Researcher: The target is a DUF1805 domain-containing protein from the Terrabacteria group.

Target sequence: MITVNPLEVEGMFFTAITVELPKTNLLMISNEIGYIMCGALDVDLLNDKLKDRDVIAARAVGVKTIDELLHAPLQKITDASKAFGWEVGMIGKDALIKIS

Starting nanobody, numbered sequentially along the chain: QVQLQESGGGLVQAGGSLRLSCTTSGFTDSIRVVSWFRQAPGEEREFVGAIRIYADTTDYADSVKGRFTISRDNAKNTFYLQMNSLKTEDTAVYYCAAMLRLRRSLSDYEDYDYWGQGTQVTVSS

This is the structural model for those sequences.
Amino acid sequence: MITVNPLEVEGMFFTAITVELPKTNLLMISNEIGYIMCGALDVDLLNDKLKDRDVIAARAVGVKTIDELLHAPLQKITDASKAFGWEVGMIGKDALIKIS
Amino acid sequence: QVQLQESGGGLVQAGGSLRLSCTTSGFTDSIRVVSWFRQAPGEEREFVGAIRIYADTTDYADSVKGRFTISRDNAKNTFYLQMNSLKTEDTAVYYCAAMLRLRRSLSDYEDYDYWGQGTQVTVSS
Repeated sequence: MITVNPLEVEGMFFTAITVELPKTNLLMISNEIGYIMCGALDVDLLNDKLKDRDVIAARAVGVKTIDELLHAPLQKITDASKAFGWEVGMIGKDALIKIS
Repeated sequence: QVQLQESGGGLVQAGGSLRLSCTTSGFTDSIRVVSWFRQAPGEEREFVGAIRIYADTTDYADSVKGRFTISRDNAKNTFYLQMNSLKTEDTAVYYCAAMLRLRRSLSDYEDYDYWGQGTQVTVSS
């Protein structure tokens, strides 16, 4: 099942996406600027082979719900996301505010 | 809406320094980016630098990196452009501008919603 819902963080809107797959869930929260995602995101690919795209993205690991993703620390970030003040260990909610 | 007013322009010798101010008023909580642009006679407006309000990060044009610094004083709703090691090529009218909706690129003047009236900076040799 695919779920797409609006998510409001301190008056700013994001899109929360959940994809229920066999034995796994994919989780993403995004806006027009960038996104945070569960551990399935290949951040190293974005930084190395897709560097010219300047993708603003990060992942958090060990999350099973959108609420957990929102409150989890970022485990890896893209190089381009540093322009928005993202850091490894930053809480997902705080990162989303910075791209609002 | 939002009003912007620049101040601090003037005449300065090459190698000198100058600090510009941009005071914001009105619905300032809506501002996502404050930037500086400049325009020399016969030229189009050129991006100088910007500060992202929520990220608290800055970007600069290559021509001014290491010489110019943007900062802010939230208590005064004021943004500063510190210009060091000034060159005659820096002579221009300097504008501050406000963007209400964040974009990935900050250098397109058409994305800015409000503008100040500008302040003249003249760098003499």

Modeller: All structures and binding effects here are computed predictions, not experimental measurements.

Researcher: The first nanobody mutant has glutamine in place of Arg32, histidine in place of Arg101 and serine in place of Arg104. How does it fare?

Modeller: It is predicted to bind far worse, so the start remains the working design. No reliable pose emerges. The swaps probably cost Arg101's salt bridge to target Glu32 and Arg104's hydrogen bonds to the backbone of target Arg53 and Asp54, but their effects cannot be separated.

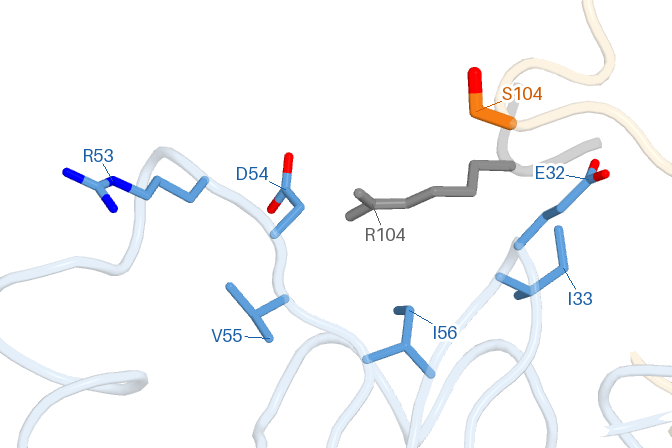
Serine (orange) in place of Arg104 (gray), overlaid on the earlier pose, with target Glu32, Ile33, Arg53 and Asp54 in blue. Only one of the repeated predictions is pictured each time, with dashes for its possible hydrogen bonds; the discussion ignores those that don't recur across predictions.

Researcher: What about lysine in place of Tyr54, in CDR2?

Modeller: A predicted gain, and this becomes the working design. Tyrosine lies against target Met12 and Ser100. Lysine keeps Met12 and meets target Lys98, which binder Ala55 now touches too. Since both lysines are positive, the benefit may come from packing their hydrocarbon stems.

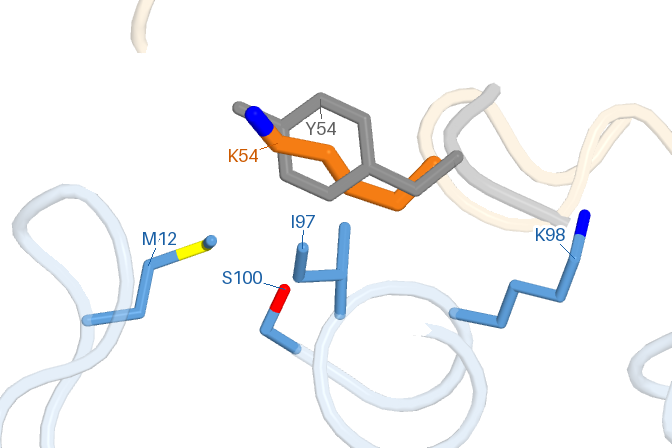
Lysine in place of Tyr54, with target Met12, Lys98 and Ser100.

Researcher: And tryptophan in place of Ala55, next door?

Modeller: That brings a large predicted loss, so alanine stays. Its methyl group nestles against target Phe84 and Lys98, whereas the mutant cannot be placed with confidence. There is probably no room for an indole ring.

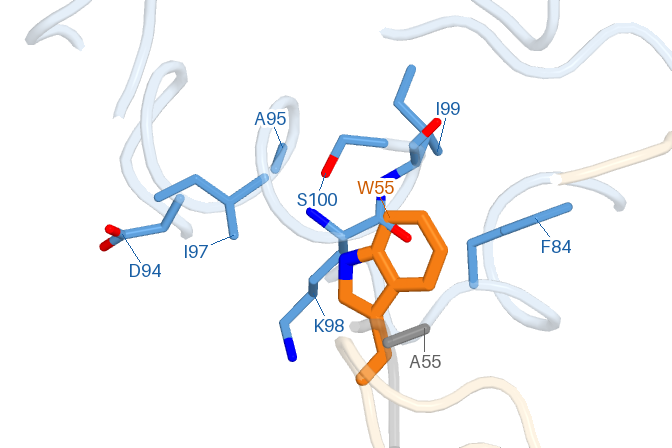
Tryptophan in place of Ala55, overlaid on the earlier pose, with target Phe84 and Lys98.

Researcher: In CDR3, what comes of isoleucine in place of Arg104, arginine in place of Ser107 and asparagine in place of Asp108?

Modeller: This mutant is predicted to bind better, and all three swaps carry forward. Ile104 gives up arginine's backbone hydrogen bonds but still rests on target Ile33, a natural hydrophobic partner. Binder Ala55 loses touch with target Lys98. Positions 107 and 108 make no lasting contact before or after, though this mutant alone cannot assign the credit.

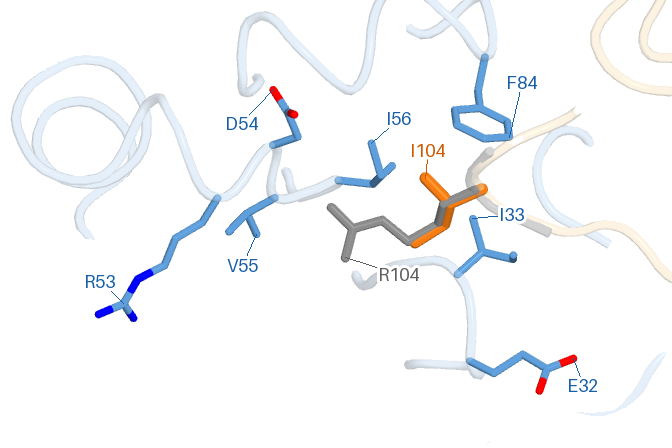
Isoleucine in place of Arg104, with target Ile33, Arg53 and Asp54.

Researcher: How about lysine in place of Arg32 in CDR1, with arginine in place of Lys54 and proline in place of Arg103?

Modeller: The predicted loss is large, and none is kept. Position 32 only grazes the target either way, and 103 loses its faint contacts. Lys54, which in the working design now lies against target Ile97 and Lys98, gives way to an arginine that hydrogen-bonds to target Ser100. The salt bridge to target Glu32 disappears, and binder Ile104 shifts from target Ile33 to Asp54 and Ala80. Proline may be reshaping CDR3, but its effect is not isolated.

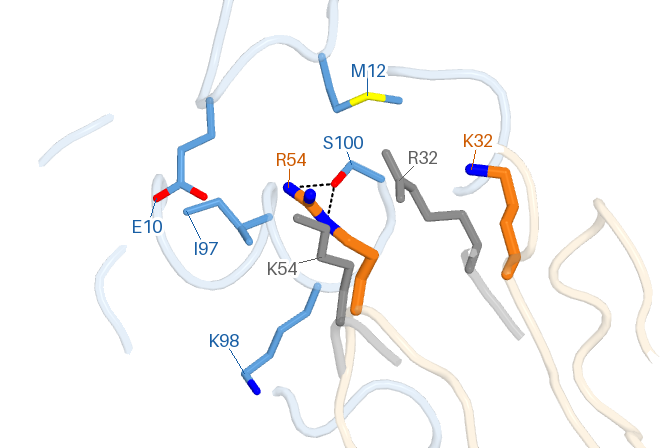
Arginine in place of Lys54 and lysine in place of Arg32, with target Met12, Ile97, Lys98 and Ser100.

Researcher: What does valine in place of Leu102 do?

Modeller: It is predicted to bind worse, so leucine remains. From CDR3, leucine spans a hydrophobic patch of target Ile33, Phe84 and Ile99, while valine reaches only Ile33. Contacts in CDR2 rearrange, and binder Ile104 leaves target Ile33. Valine seems too short to cover the patch.

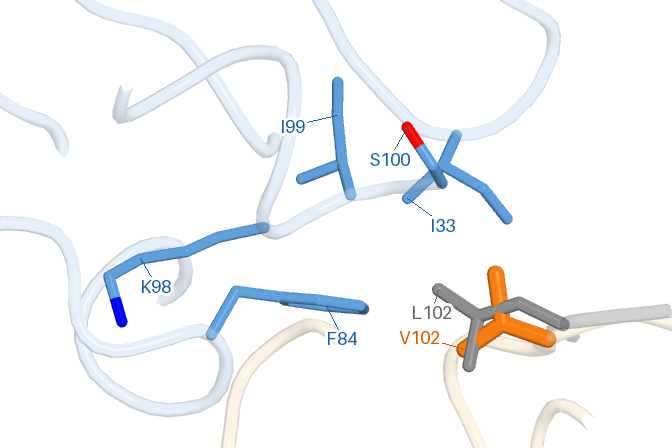
Valine in place of Leu102, with target Ile33, Phe84 and Ile99.

Researcher: And arginine in place of Ile104, restoring the starting residue?

Modeller: A predicted loss, so isoleucine is retained. Both side chains touch target Ile33, and arginine does not recover its earlier hydrogen bonds. With 107 and 108 held constant, this comparison isolates a preference for isoleucine, plausibly because a nonpolar surface suits it better than it suits a charged residue.

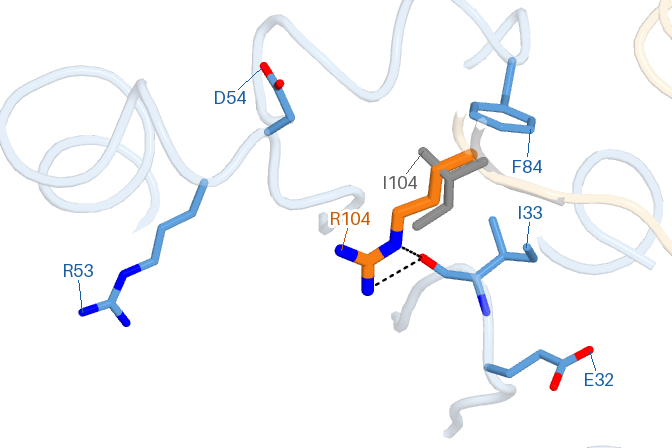
Arginine in place of Ile104, with target Ile33, Arg53 and Asp54.

Researcher: Back in CDR2, what about serine in place of Lys54?

Modeller: The mutant is predicted to bind worse and is set aside. Serine keeps target Lys98 and hydrogen-bonds to the backbone of target Ser100, while binder Ala55 regains Lys98. Contact with target Ile97 goes, however. The new interactions apparently do not make up for lysine's longer, charged side chain.

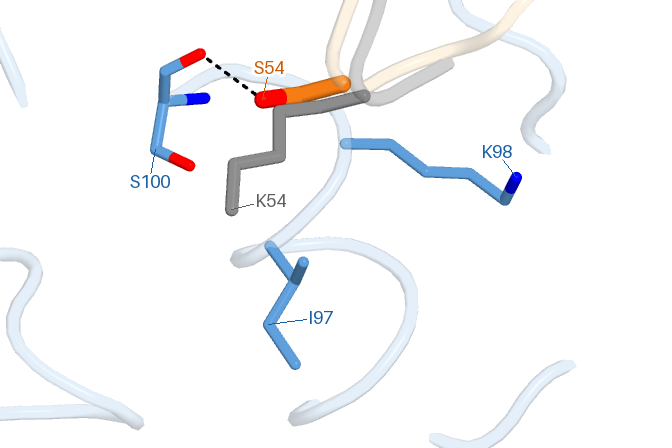
Serine in place of Lys54, with target Ile97, Lys98 and Ser100.

Researcher: In the same loop, how does serine in place of Thr57 fare?

Modeller: It gives a predicted loss, and threonine stays. Both hydrogen-bond to the backbone of target Ala83, but only threonine also packs against that residue. This suggests that its methyl group contributes alongside the hydroxyl.

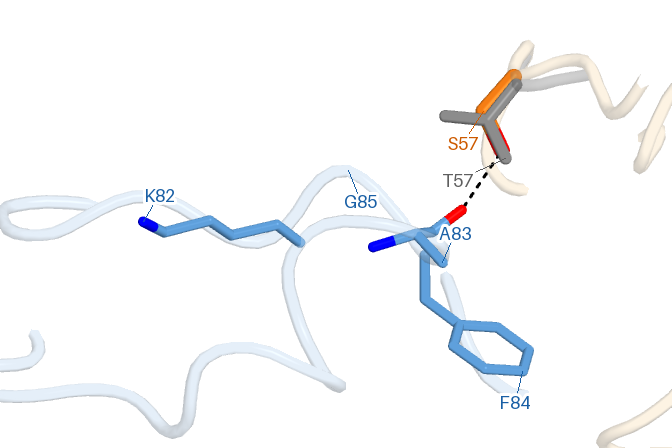
Serine in place of Thr57, with target Ala83 and Phe84.

Researcher: And leucine in place of Thr57?

Modeller: Predicted binding is far worse, so the swap is dropped. No dependable pose is available to inspect. Leucine lacks the hydroxyl for bonding to target Ala83, and may be too bulky so near the target's backbone.

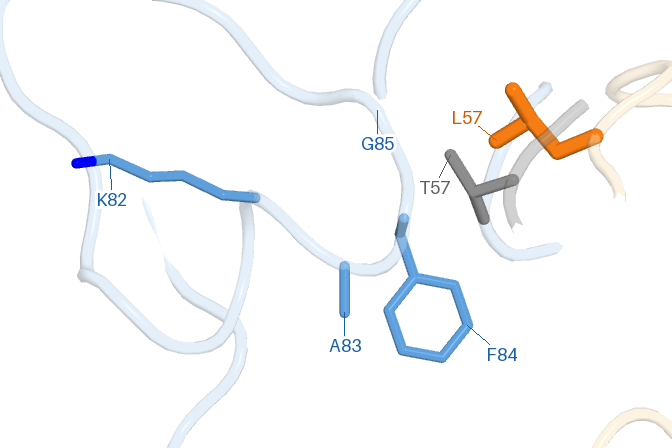
Leucine in place of Thr57, with target Lys82 through Gly85.

Researcher: What about aspartate in place of Thr57?

Modeller: Another large predicted loss, again with an uncertain pose, and the working design is unchanged. Charged aspartate cannot donate a hydrogen bond as threonine does, and its carboxylate would probably sit poorly beside the backbone carbonyl of target Ala83.

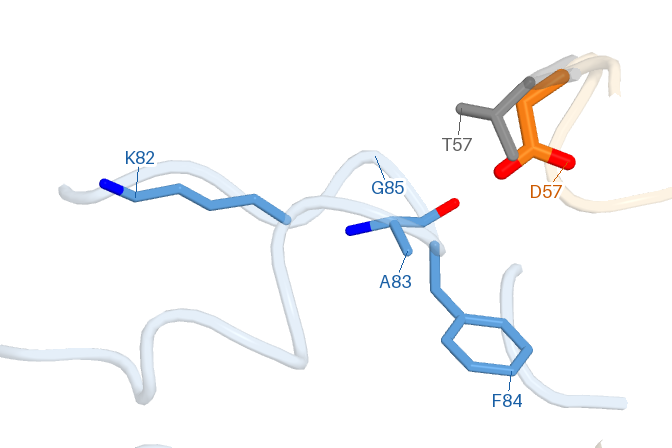
Aspartate in place of Thr57, with target Lys82 through Gly85.

Researcher: Suppose a mutant has alanine in place of Arg52, arginine in place of Lys54 and leucine in place of Arg101?

Modeller: It is predicted to bind worse and is not adopted. In CDR2, Arg52 hydrogen-bonds to the backbone of target Ala83 and leans on Ala83 and Phe84, all of which alanine forfeits. Leu101 merely brushes target Met12, with no salt bridge to Glu32. Arg54 trades lysine's packing for hydrogen bonds to target Ser100 and the Glu10 backbone, and binder Thr57 gains target Phe84. The lost contacts seem to outweigh the new ones, though no single swap can be blamed.

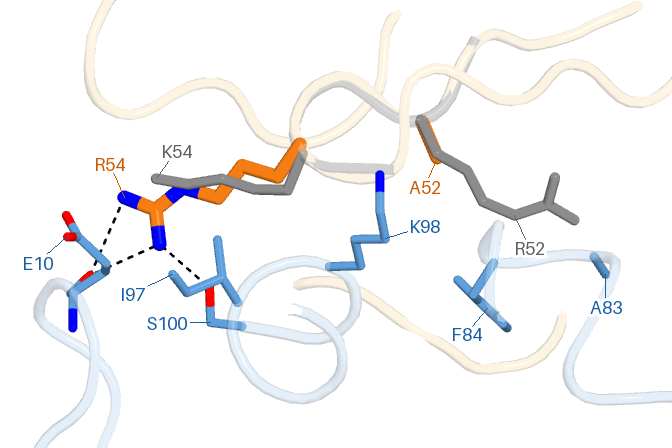
Arginine in place of Lys54 and alanine in place of Arg52, with target Glu10, Ala83, Phe84 and Ser100.

Researcher: What happens with glutamate in place of Lys54?

Modeller: The charge reversal is a predicted loss, so lysine stays. Glutamate rests on target Met12 instead of Ile97 and Lys98. One might expect it to pair with target Lys98, but no salt bridge appears, so fit may matter more here than opposite charges.

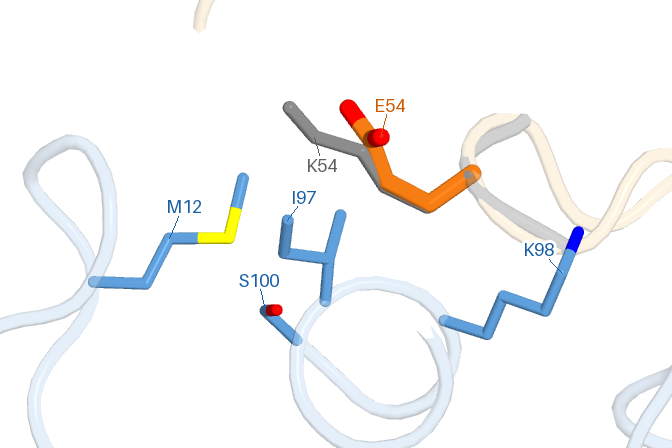
Glutamate in place of Lys54, with target Met12, Ile97 and Lys98.

Researcher: And tyrosine in place of Ser105, in CDR3?

Modeller: That is predicted to bind better and joins the working design. Serine has no persistent contact, whereas tyrosine lies against target Asp54 and hydrogen-bonds to it, presumably thanks to its longer reach. Binder Ile104 also gains target Ile56, Thr57 gains target Phe84, and Ala55's backbone bonds to target Lys98, although Arg52 loses its packing against target Ala83. Part of the benefit may therefore come from both loops settling differently.

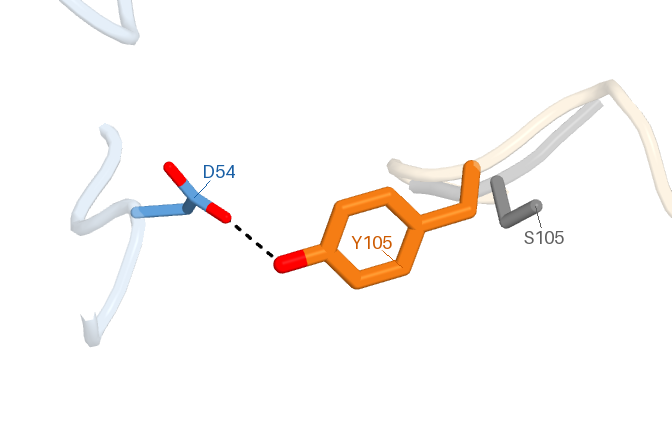
Tyrosine in place of Ser105, with target Asp54.

Researcher: How about lysine in place of Arg101?

Modeller: Predicted binding is essentially unchanged, and arginine is kept. Either residue forms the salt bridge from CDR3 to target Glu32, which suggests that the positive charge matters more than the group carrying it.

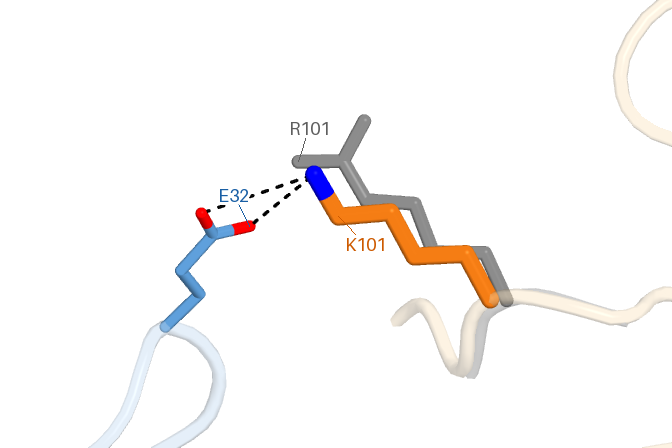
Lysine in place of Arg101, with target Glu32.

Researcher: And valine in place of Thr57?

Modeller: The result is a large predicted loss, so threonine remains. Valine has nearly the same shape, with a methyl where threonine has its hydroxyl. The hydrogen bond vanishes, and close packing fades to glancing contact with target Ala83, Phe84 and Gly85. The hydroxyl looks decisive, since serine keeps it and suffers less than valine, leucine or aspartate.

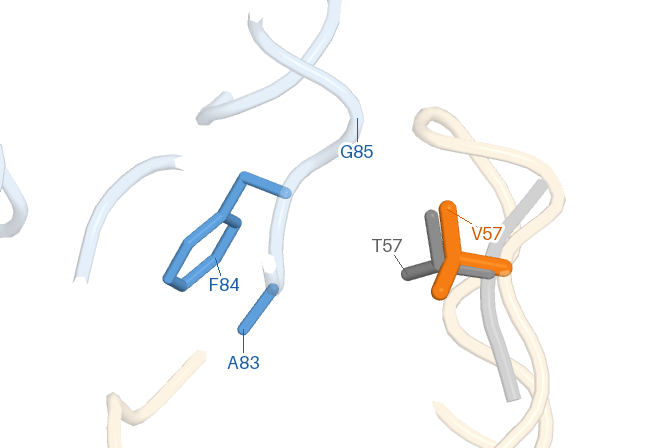
Valine in place of Thr57, with target Ala83, Phe84 and Gly85.

Researcher: Which design is best overall?

Modeller: The working design, which is predicted to bind far better than the start. It carries lysine in place of Tyr54, isoleucine in place of Arg104, tyrosine in place of Ser105, arginine in place of Ser107 and asparagine in place of Asp108.

Final sequence: QVQLQESGGGLVQAGGSLRLSCTTSGFTDSIRVVSWFRQAPGEEREFVGAIRIKADTTDYADSVKGRFTISRDNAKNTFYLQMNSLKTEDTAVYYCAAMLRLRIYLRNYEDYDYWGQGTQVTVSS

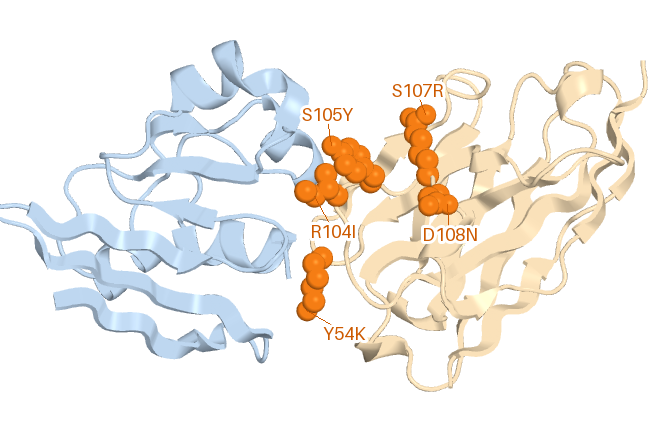
The final complex, with the target pale blue, the binder pale orange and side chains that differ from the start as orange spheres.

Researcher: So what does this target want from a binder?

Modeller: The predictions favor an interface shared between CDR2 and CDR3. In CDR2, they favor threonine at 57, whose hydroxyl bonds to the backbone of target Ala83, a small alanine at 55 against target Phe84 and Lys98, and lysine at 54 alongside that same Lys98. Arg52 also engages target Ala83 and Phe84, though it is never changed alone.

In CDR3, they favor arginine or lysine at 101 for target Glu32, leucine at 102 across target Ile33, Phe84 and Ile99, isoleucine at 104 against target Ile33 and Ile56, and tyrosine at 105 reaching target Asp54. Any contribution from 107 and 108 is unresolved.

Above all, the predictions argue against removing the hydroxyl at 57 or putting something as bulky as tryptophan at 55. They also disfavor shortening Leu102, returning arginine to 104, and using serine or glutamate at 54.